Client: The target is a LysR family transcriptional regulator from Bacillota, possibly just one domain: MKELPSIEELKNFIIYERVQNFTLAANQANITQSAFSFQMKKLEETLGVKLILRSNRGSCLTPEGKIFYKKYVEYCQN

The starting antibody Fv, with heavy (HC) and light (LC) chains each numbered sequentially: VH: QVQLTESGPGLVAPSQSLSITCTVSGFSLTSNSVHWVRQPPGKGLEWLVVINLLDIIVYNSALKSRLSISKDNSKSQVFLKMNSLQTDDTAMYYCARGFLMDYWGQGTTLTVSS VL: DIELTQSPATLSVTPGDSVSLSCRASQSILDFLHWYQQKSHESPRLLIKYASTLQSGIPSRFSGSGSGTDFTLSINSVETEDFGMYFCQQRVTSVSTFGGGTKLEIK

Structure prediction before any mutation:
Amino acid sequence: MKELPSIEELKNFIIYERVQNFTLAANQANITQSAFSFQMKKLEETLGVKLILRSNRGSCLTPEGKIFYKKYVEYCQN
Amino acid sequence: QVQLTESGPGLVAPSQSLSITCTVSGFSLTSNSVHWVRQPPGKGLEWLVVINLLDIIVYNSALKSRLSISKDNSKSQVFLKMNSLQTDDTAMYYCARGFLMDYWGQGTTLTVSS
Amino acid sequence: DIELTQSPATLSVTPGDSVSLSCRASQSILDFLHWYQQKSHESPRLLIKYASTLQSGIPSRFSGSGSGTDFTLSINSVETEDFGMYFCQQRVTSVSTFGGGTKLEIK
């Protein structure tokens, strides 16, 4: 059984959404880039969909990541 | 404990539509995603679609125009529909749980034939 | 779409042999690659997640390595229960794909 998203994972996803950059987001979250990446993998496992498209050239939100932000994060945060 | 069971019509004529159901137990569709994957006889696996706990859906882009997925959380059922069936849609159809697809059903065979 | 090419298509071995199965991606998928086993007349079973992490309950003779475009599934000392199909899967994008599979068969 999968766990629900942790508050820390959601906070870090919000940081990522704002800056669109793993290094900057990890710095703002005050954790390593690998710890940040691990938390995003955990969040994606919980949700069952990819939120962030990653490549050698950088990263961006997937369409599913944008929908998740609007449906869940904006609703609950605001 | 965790169990997924697929059910469908078995045999369908070309140009008609497929409707298959995945019935789950041992977990809730309000906290888990479900995938559909198919396997033509003697061939490999083809991922079709996922629906997650928040009803976010991602389709295989090559099949998107023919697929639709929905679910009924209270019945623990996920429904796959595929339109405009052709003979090359003949396959074993599986449902699987979670992002990592760690539990699979036994599959249901669809044959598309005149 | 990201293509995954598995090789060899078929690998014939004797129990006790050690083997390596290859999966190559058409572009970097970082470590977002998973391995599944499918024995005859069975559903697939998750073996390895994120290229190298062994799934709970999978024997330690299985291991995975690689990142980027080149990935390897290794089986140290093949047992008779290991014969069957092996598939890699990528989840770096929203649309997932599987490789064509490698058949591990008895020599």
């Amino acid at each position: 059984m999968k766990e629900l998203p942790s508050i820390e994972e959601l906070k870090n996803f919000i940081i990522y959404e704002r800056v669109q950059n793993f290094t900057l987001a990890a710095n703002q979250a005050n954790i390593t880039q690998s710890a940040f990446s691990f938390q995003m993998k955990k969040l994606e496992e919980t949700l069952g969909v990819k939120l962030i498209l990653r490549s050698n050239r950088g990263s961006c939100l997937t369409p599913e990541g944008k929908i998740f932000y609007k449906k869940y994060v904006e609703y609950c945060q605001n | 404990q965790v169990q997924l069971t697929e059910s469908g019509p078995g045999l369908v004529a070309p140009s008609q539509s497929l409707s298959i159901t995945c019935t789950v137990s041992g977990f809730s569709l309000t906290s888990n995603s479900v995938h559909w994957v198919r396997q033509p006889p003697g061939k490999g696996l083809e991922w079709l679609v996922v629906i997650n706990l928040l009803d976010i859906i991602v389709y295989n882009s090559a099949l998107k125009s023919r697929l639709s997925i929905s679910k009924d959380n209270s019945k623990s059922q996920v429904f796959l529909k595929m339109n405009s069936l052709q003979t090359d849609d003949t396959a074993m159809y599986y449902c699987a749980r979670g992002f990592l697809m760690d539990y699979w059903g036994q599959g249901t065979t669809l044959t598309v034939s005149s | 779409d990201i293509e995954l090419t598995q090789s060899p298509a078929t690998l014939s071995v004797t129990p006790g042999d050690s083997v390596s199965l290859s999966c190559r991606a058409s572009q970097s998928i970082l470590d977002f690659l998973h391995w599944y086993q499918q024995k005859s007349h069975e559903s697939p079973r998750l073996l390895i997640k994120y290229a190298s992490t062994l799934q709970s309950g999978i024997p330690s003779r299985f291991s995975g390595s690689g990142s980027g475009t080149d990935f390897t599934l290794s089986i140290n000392s093949v047992e008779t229960e290991d014969f069957g199909m092996y598939f890699c899967q990528q989840r770096v994008t929203s649309v997932s794909t599987f490789g064509g599979g490698t058949k591990l068969e008895i020599k």

Consultant: All the structures here are computer models, and the binding outcomes are predicted from them rather than measured.

Client: What do HC S31R and LC V92F do to the strength of the complex?

Consultant: They are predicted to strengthen it, and this mutant becomes the running best. HC Ser31 only grazes the target, whereas arginine reaches target Leu4. LC Val92 is similarly marginal, while phenylalanine lies against target Leu53 and Arg54. Both larger side chains probably fill unused space, though their contributions can't be separated.

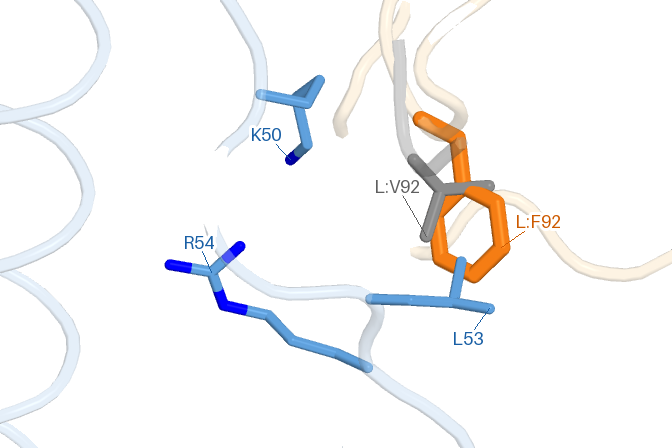
LC V92F beside target Lys50, Leu53 and Arg54, with the old side chain gray, the new one orange and target residues blue. The close-ups each come from a single predicted structure, whose polar contacts are dashed; the text follows the consensus of the predictions, so the two can differ.

Client: Do HC L54D and LC R91M leave binding intact?

Consultant: No, predicted binding is severely impaired, with no reliable docking arrangement. HC Leu54 normally rests on target Phe68, and a charged aspartate probably suits that greasy surface poorly. Replacing LC Arg91, which skims target Gly48, Val49 and Lys50, may also contribute.

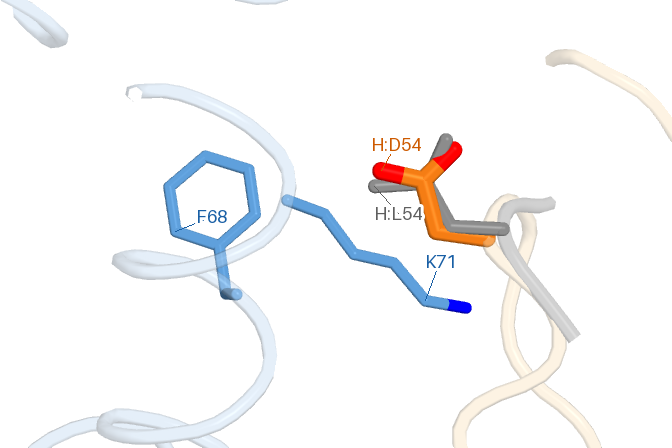
HC L54D overlaid on the earlier pose, near target Phe68 and Lys71.

Client: True or false: HC L54W with LC F92L would boost affinity.

Consultant: False; predicted affinity stays about level. HC Trp54 extends beyond target Phe68 to Lys2, Leu4, Lys71, Tyr72 and Tyr75. However, LC Leu92 keeps only target Leu53, and HC Arg31 loses target Leu4. Gains and losses may cancel, and neither substitution is kept.

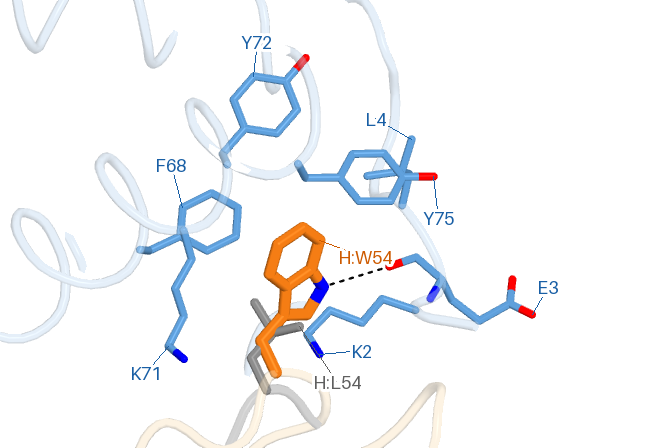
HC L54W among target Leu4, Phe68, Lys71, Tyr72 and Tyr75.

Client: How does HC L54E alone affect the complex?

Consultant: It greatly weakens predicted binding, leaving the pose uncertain. Glutamate replaces the leucine touching target Phe68, and burying its carboxylate there is probably costly, even with target Lys71 nearby. That suggests aspartate could have done similar damage by itself.

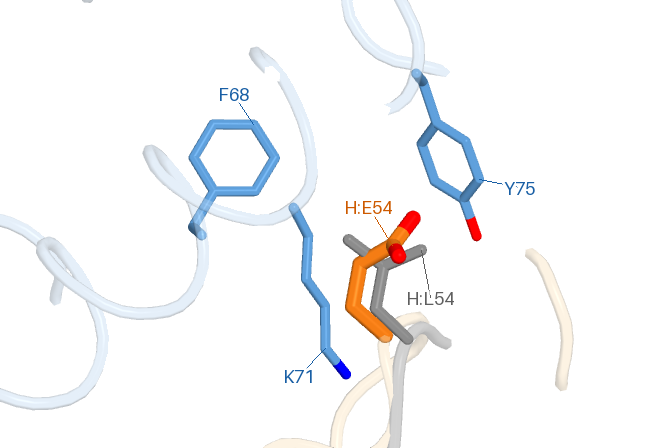
HC L54E superimposed on the earlier pose, with target Phe68, Lys71 and Tyr75.

Client: Does binding survive HC S33Y with HC F99T?

Consultant: No, it is predicted to suffer badly, and no convincing complex forms. HC Ser33 fits against target Gly48, where tyrosine may be too bulky. HC Phe99 spans target Glu44, Glu45, Gly48, Val49 and Lys50, a surface threonine could hardly cover. Either change might be responsible.

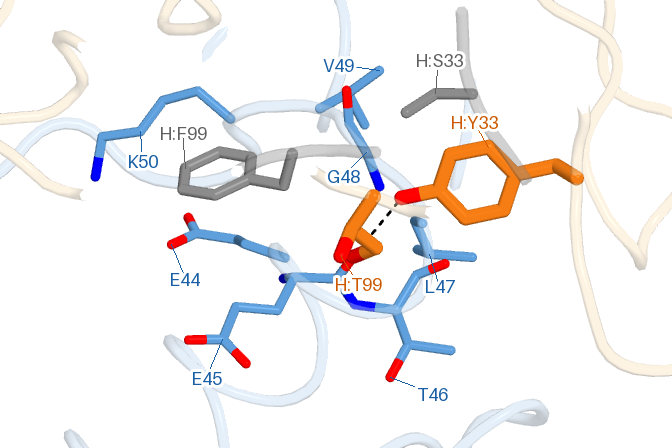
HC F99T and HC S33Y around the target stretch from Glu44 to Lys50.

Client: True or false: HC V50S plus HC L100I would raise affinity.

Consultant: False; computed affinity hardly moves. HC Ile100 meets target Glu45 more fully than leucine does, while HC Ser50 gives up valine's faint contact with target Gly48 and Val49. These small shifts appear to amount to little, and the running best stands.

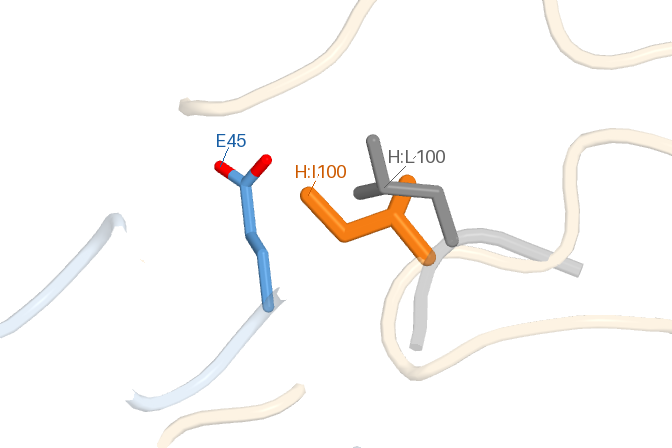
HC L100I next to target Glu45.

Client: What do HC N52L and HC G98V do to binding strength?

Consultant: They reduce it sharply in the prediction, with no dependable pose. HC Asn52 hydrogen-bonds to the backbone of target Leu47 and touches Val49; a leucine side chain cannot make that bond. HC Gly98 has no steady target contact, but valine could distort its loop, CDR-H3.

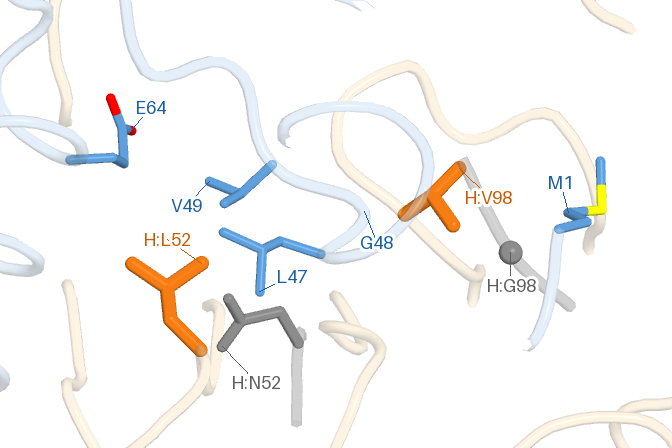
HC N52L and HC G98V near target Leu47, Gly48 and Val49.

Client: Is binding preserved with HC S33Y and HC N52H?

Consultant: No, it is expected to be far weaker, again without a settled pose. Tyrosine may crowd target Gly48, and histidine may lack asparagine's geometry for bonding to the target Leu47 backbone. Both positions look tightly constrained, although neither is changed alone here.

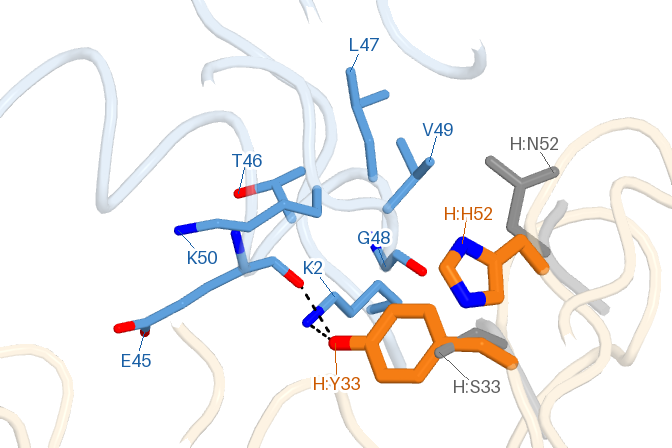
HC S33Y and HC N52H beside target Leu47, Gly48 and Val49.

Client: True or false: HC N32T with HC R97F would improve affinity.

Consultant: False; predicted affinity drops steeply. Neither original residue steadily touches the target. Both replacements brush target Lys2, and HC Phe27 gains target Met1 and Lys2, so the contacts don't explain the drop. Perhaps the original residues support the shapes of the binding loops.

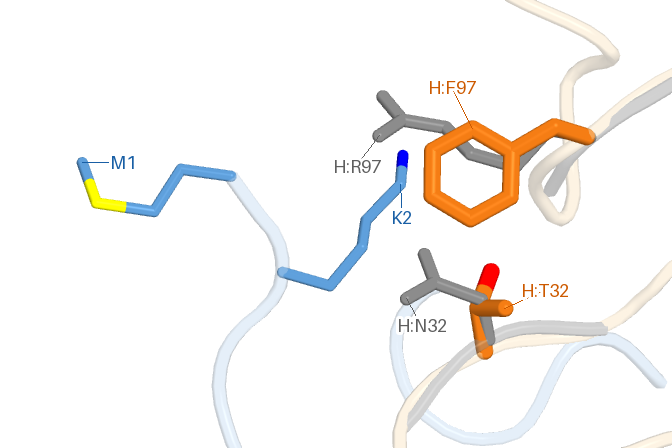
HC N32T and HC R97F with target Met1 and Lys2.

Client: What effect does LC Y50R have on the complex?

Consultant: It weakens it greatly, according to the prediction, and docking becomes uncertain. LC Tyr50 both lies against target Glu45 and hydrogen-bonds to it. Arginine could in principle pair with glutamate, but it probably cannot reproduce the ring's fit, and it brings positive charge near target Lys41.

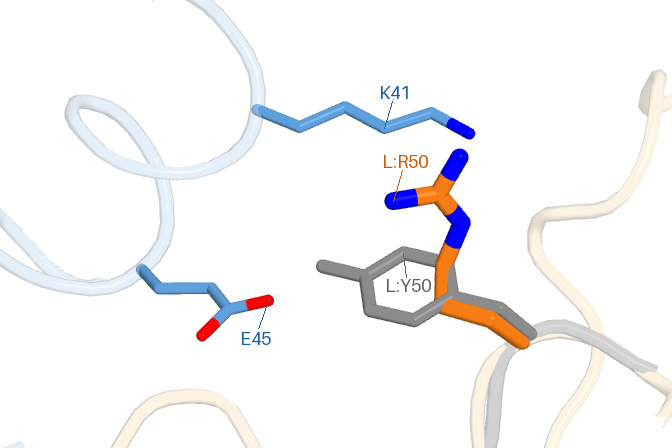
LC Y50R placed on the earlier pose, beside target Lys41 and Glu45.

Client: Do HC R97I and LC T93F leave binding intact?

Consultant: No, modelled binding deteriorates badly, with no trustworthy pose. LC Thr93 lightly touches target Lys50 and Leu53, where phenylalanine may not fit. HC Arg97 makes no steady target contact, yet both mutants replacing it fare poorly. That is consistent with a role bracing CDR-H3, though each carries a second substitution.

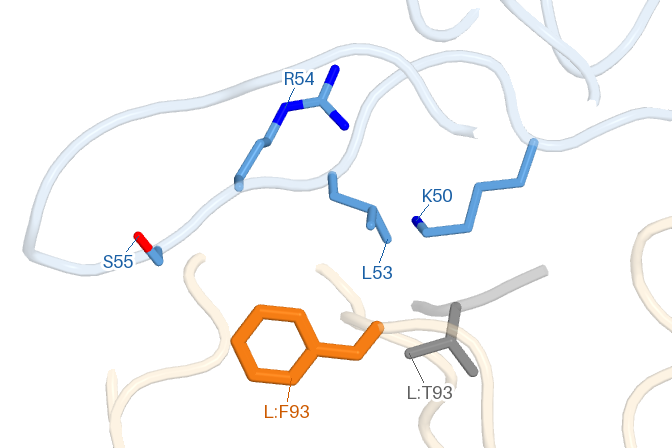
LC T93F near target Lys50, Leu53, Arg54 and Ser55.

Client: True or false: LC F32I with LC Y50L would tighten binding.

Consultant: False; predicted affinity plunges, and the binder finds no clear placement. LC Phe32 lies against target Lys41 and Arg54, while LC Tyr50 holds target Glu45. The branched replacements remove both flat rings and the hydroxyl, suggesting that hydrophobicity alone is not enough here.

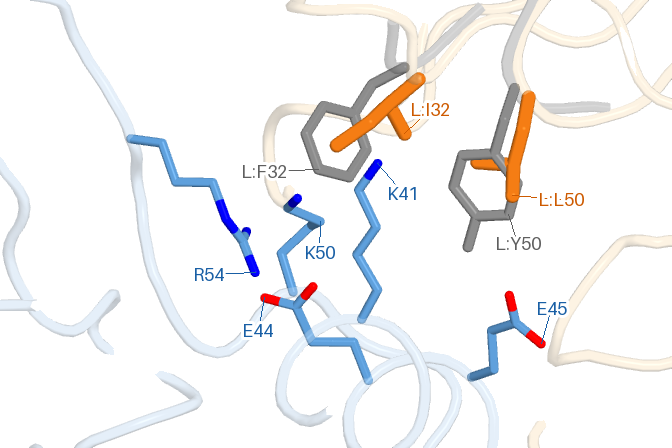
LC F32I and LC Y50L overlaid on the earlier pose, with target Lys41, Glu45 and Arg54.

Client: What does HC L100F do to the strength of the complex?

Consultant: It strengthens it in the prediction, and joins the running best. Leucine scarcely reaches target Glu45, whereas phenylalanine settles against it. LC Phe32 also gains target Lys50, while HC Phe99 loses target Val49. The earlier isoleucine mutant also contacts Glu45 without a net gain, so the broad ring may fit better, although HC V50S clouds that comparison.

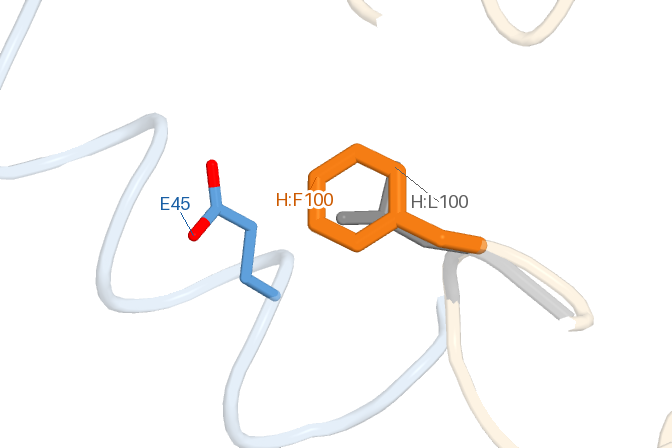
HC L100F alongside target Glu45.

Client: Does binding hold up with HC L54M and HC I56V?

Consultant: No, it is predicted to be much weaker. HC Met54 keeps leucine's contact with target Phe68 and its backbone hydrogen bond to target Lys71. But shortening HC Ile56 to valine loses target Ile67 and Phe68, leaving only Glu64. That lost hydrophobic contact is the likelier cause, though it isn't isolated.

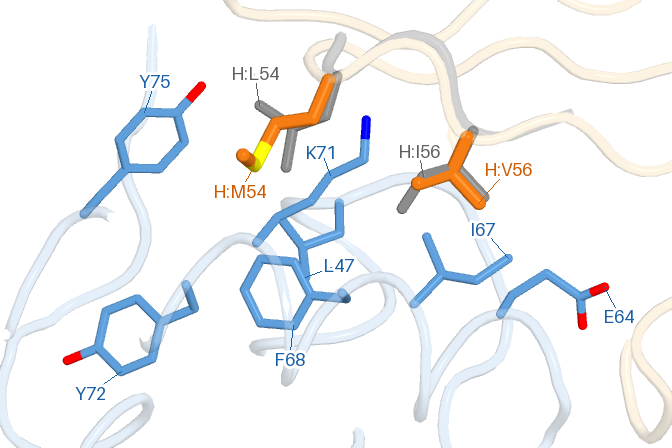
HC L54M and HC I56V facing target Glu64, Ile67, Phe68 and Lys71.

Client: True or false: HC L54F would boost affinity.

Consultant: False; expected affinity is essentially unchanged, so leucine stays. The new ring keeps target Phe68 and adds Leu47 and Tyr72, while the backbone hydrogen bond moves from target Lys71 to Tyr72. As with tryptophan, this site seems to accept extra hydrophobic bulk without rewarding it.

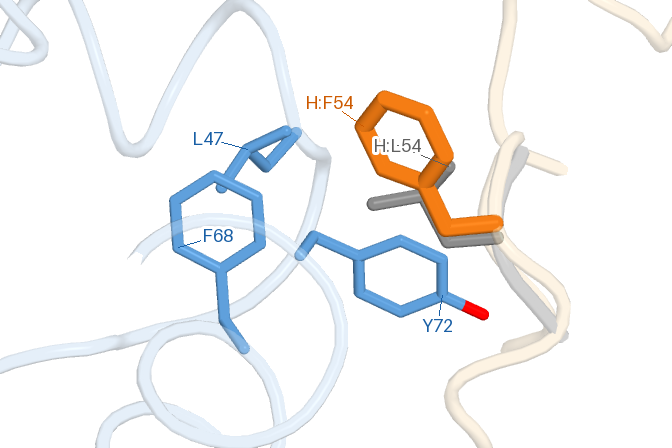
HC L54F among target Leu47, Phe68 and Tyr72.

Client: How do HC R31Y and HC L53A change binding strength?

Consultant: They lower it in the prediction. In the running best, HC Arg31 now forms a salt bridge with target Glu3; tyrosine gives that up and touches target Leu4. Alanine at HC 53 loses leucine's contact with target Leu47. Either loss could account for the decline.

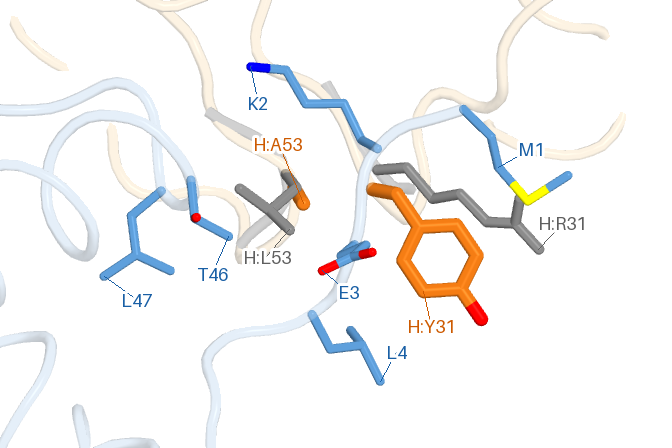
HC R31Y and HC L53A with target Glu3, Leu4 and Leu47.

Client: Do HC L53F and HC F99R leave binding intact?

Consultant: No, computed binding is far poorer, with no credible pose. Phenylalanine may overfill the space where HC Leu53 meets target Leu47. Arginine removes the HC Phe99 ring from target Glu44, Glu45, Gly48 and Lys50, and any attraction to those glutamates apparently fails to rescue the pair.

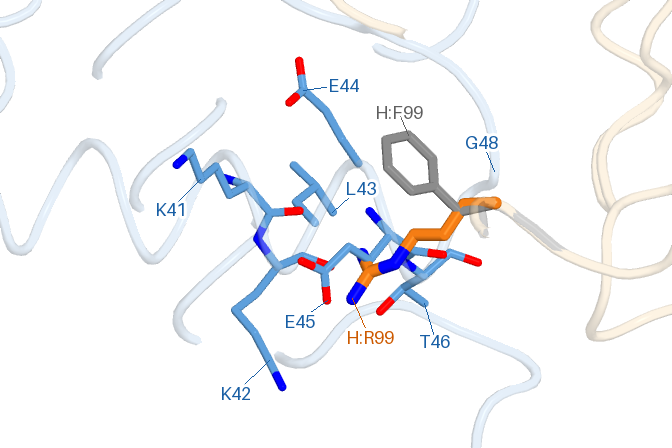
HC F99R superimposed on the earlier pose, near target Glu44, Glu45 and Gly48.

Client: True or false: HC S33A with LC F32W would increase affinity.

Consultant: True, predicted affinity rises, and both substitutions enter the running best. HC Ala33 still fits against target Gly48, and LC Trp32 retains target Lys41, Lys50 and Arg54. LC Phe92 gains a backbone hydrogen bond to target Lys50, while HC Phe99 loses target Glu44. The larger indole may cover those long, positively charged side chains better, but alanine could share the credit.

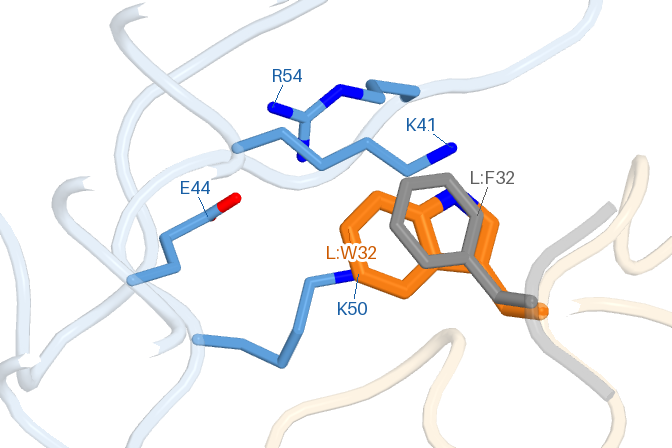
LC F32W amid target Lys41, Glu44, Lys50 and Arg54.

Client: Which design comes out best overall?

Consultant: That one, carrying HC S31R, S33A and L100F with LC F32W and V92F. Its modelled interface is confident, and it is predicted to bind far better than the starting antibody.

Its sequence is: VH: QVQLTESGPGLVAPSQSLSITCTVSGFSLTRNAVHWVRQPPGKGLEWLVVINLLDIIVYNSALKSRLSISKDNSKSQVFLKMNSLQTDDTAMYYCARGFFMDYWGQGTTLTVSS VL: DIELTQSPATLSVTPGDSVSLSCRASQSILDWLHWYQQKSHESPRLLIKYASTLQSGIPSRFSGSGSGTDFTLSINSVETEDFGMYFCQQRFTSVSTFGGGTKLEIK

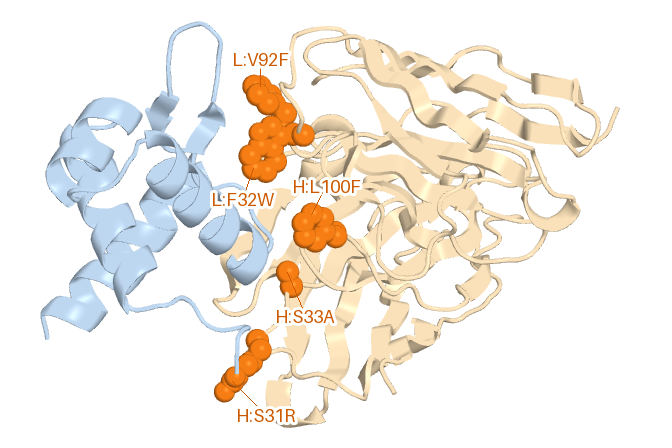
The whole final complex, with the target pale blue, the binder pale orange and side chains differing from the start as orange spheres.

Client: So what does this target want from a binder?

Consultant: The predictions favor aromatic rings against its long charged side chains. HC Phe99, HC Phe100 and LC Tyr50 surround target Glu45, LC Trp32 covers target Lys41, Lys50 and Arg54, and LC Phe92 meets target Leu53 and Arg54.

They also favor hydrophobic side chains in CDR-H2: HC Leu53 on target Leu47, leucine or an aromatic at HC 54 on target Phe68, and HC Ile56 on target Ile67 and Phe68. HC 33 appears to need a small residue opposite target Gly48, and arginine seems to suit HC 31, near target Glu3 and Leu4.

The best model holds polar links from HC Asn52 and LC Arg91 to the target backbone at Leu47 and Gly48 respectively, from LC Tyr50 to target Glu45, and from LC Asp31 and Ser94 to target Lys41 and Glu64 respectively, though those last two binder positions are never varied.

The clearest things to avoid are an acidic residue at HC 54 and arginine at LC 50. On the weaker evidence of paired substitutions, the predictions also disfavor bulk at HC 33, shortening HC Ile56, removing the rings at HC 99 or LC 32, and replacing HC Asn52 or Arg97.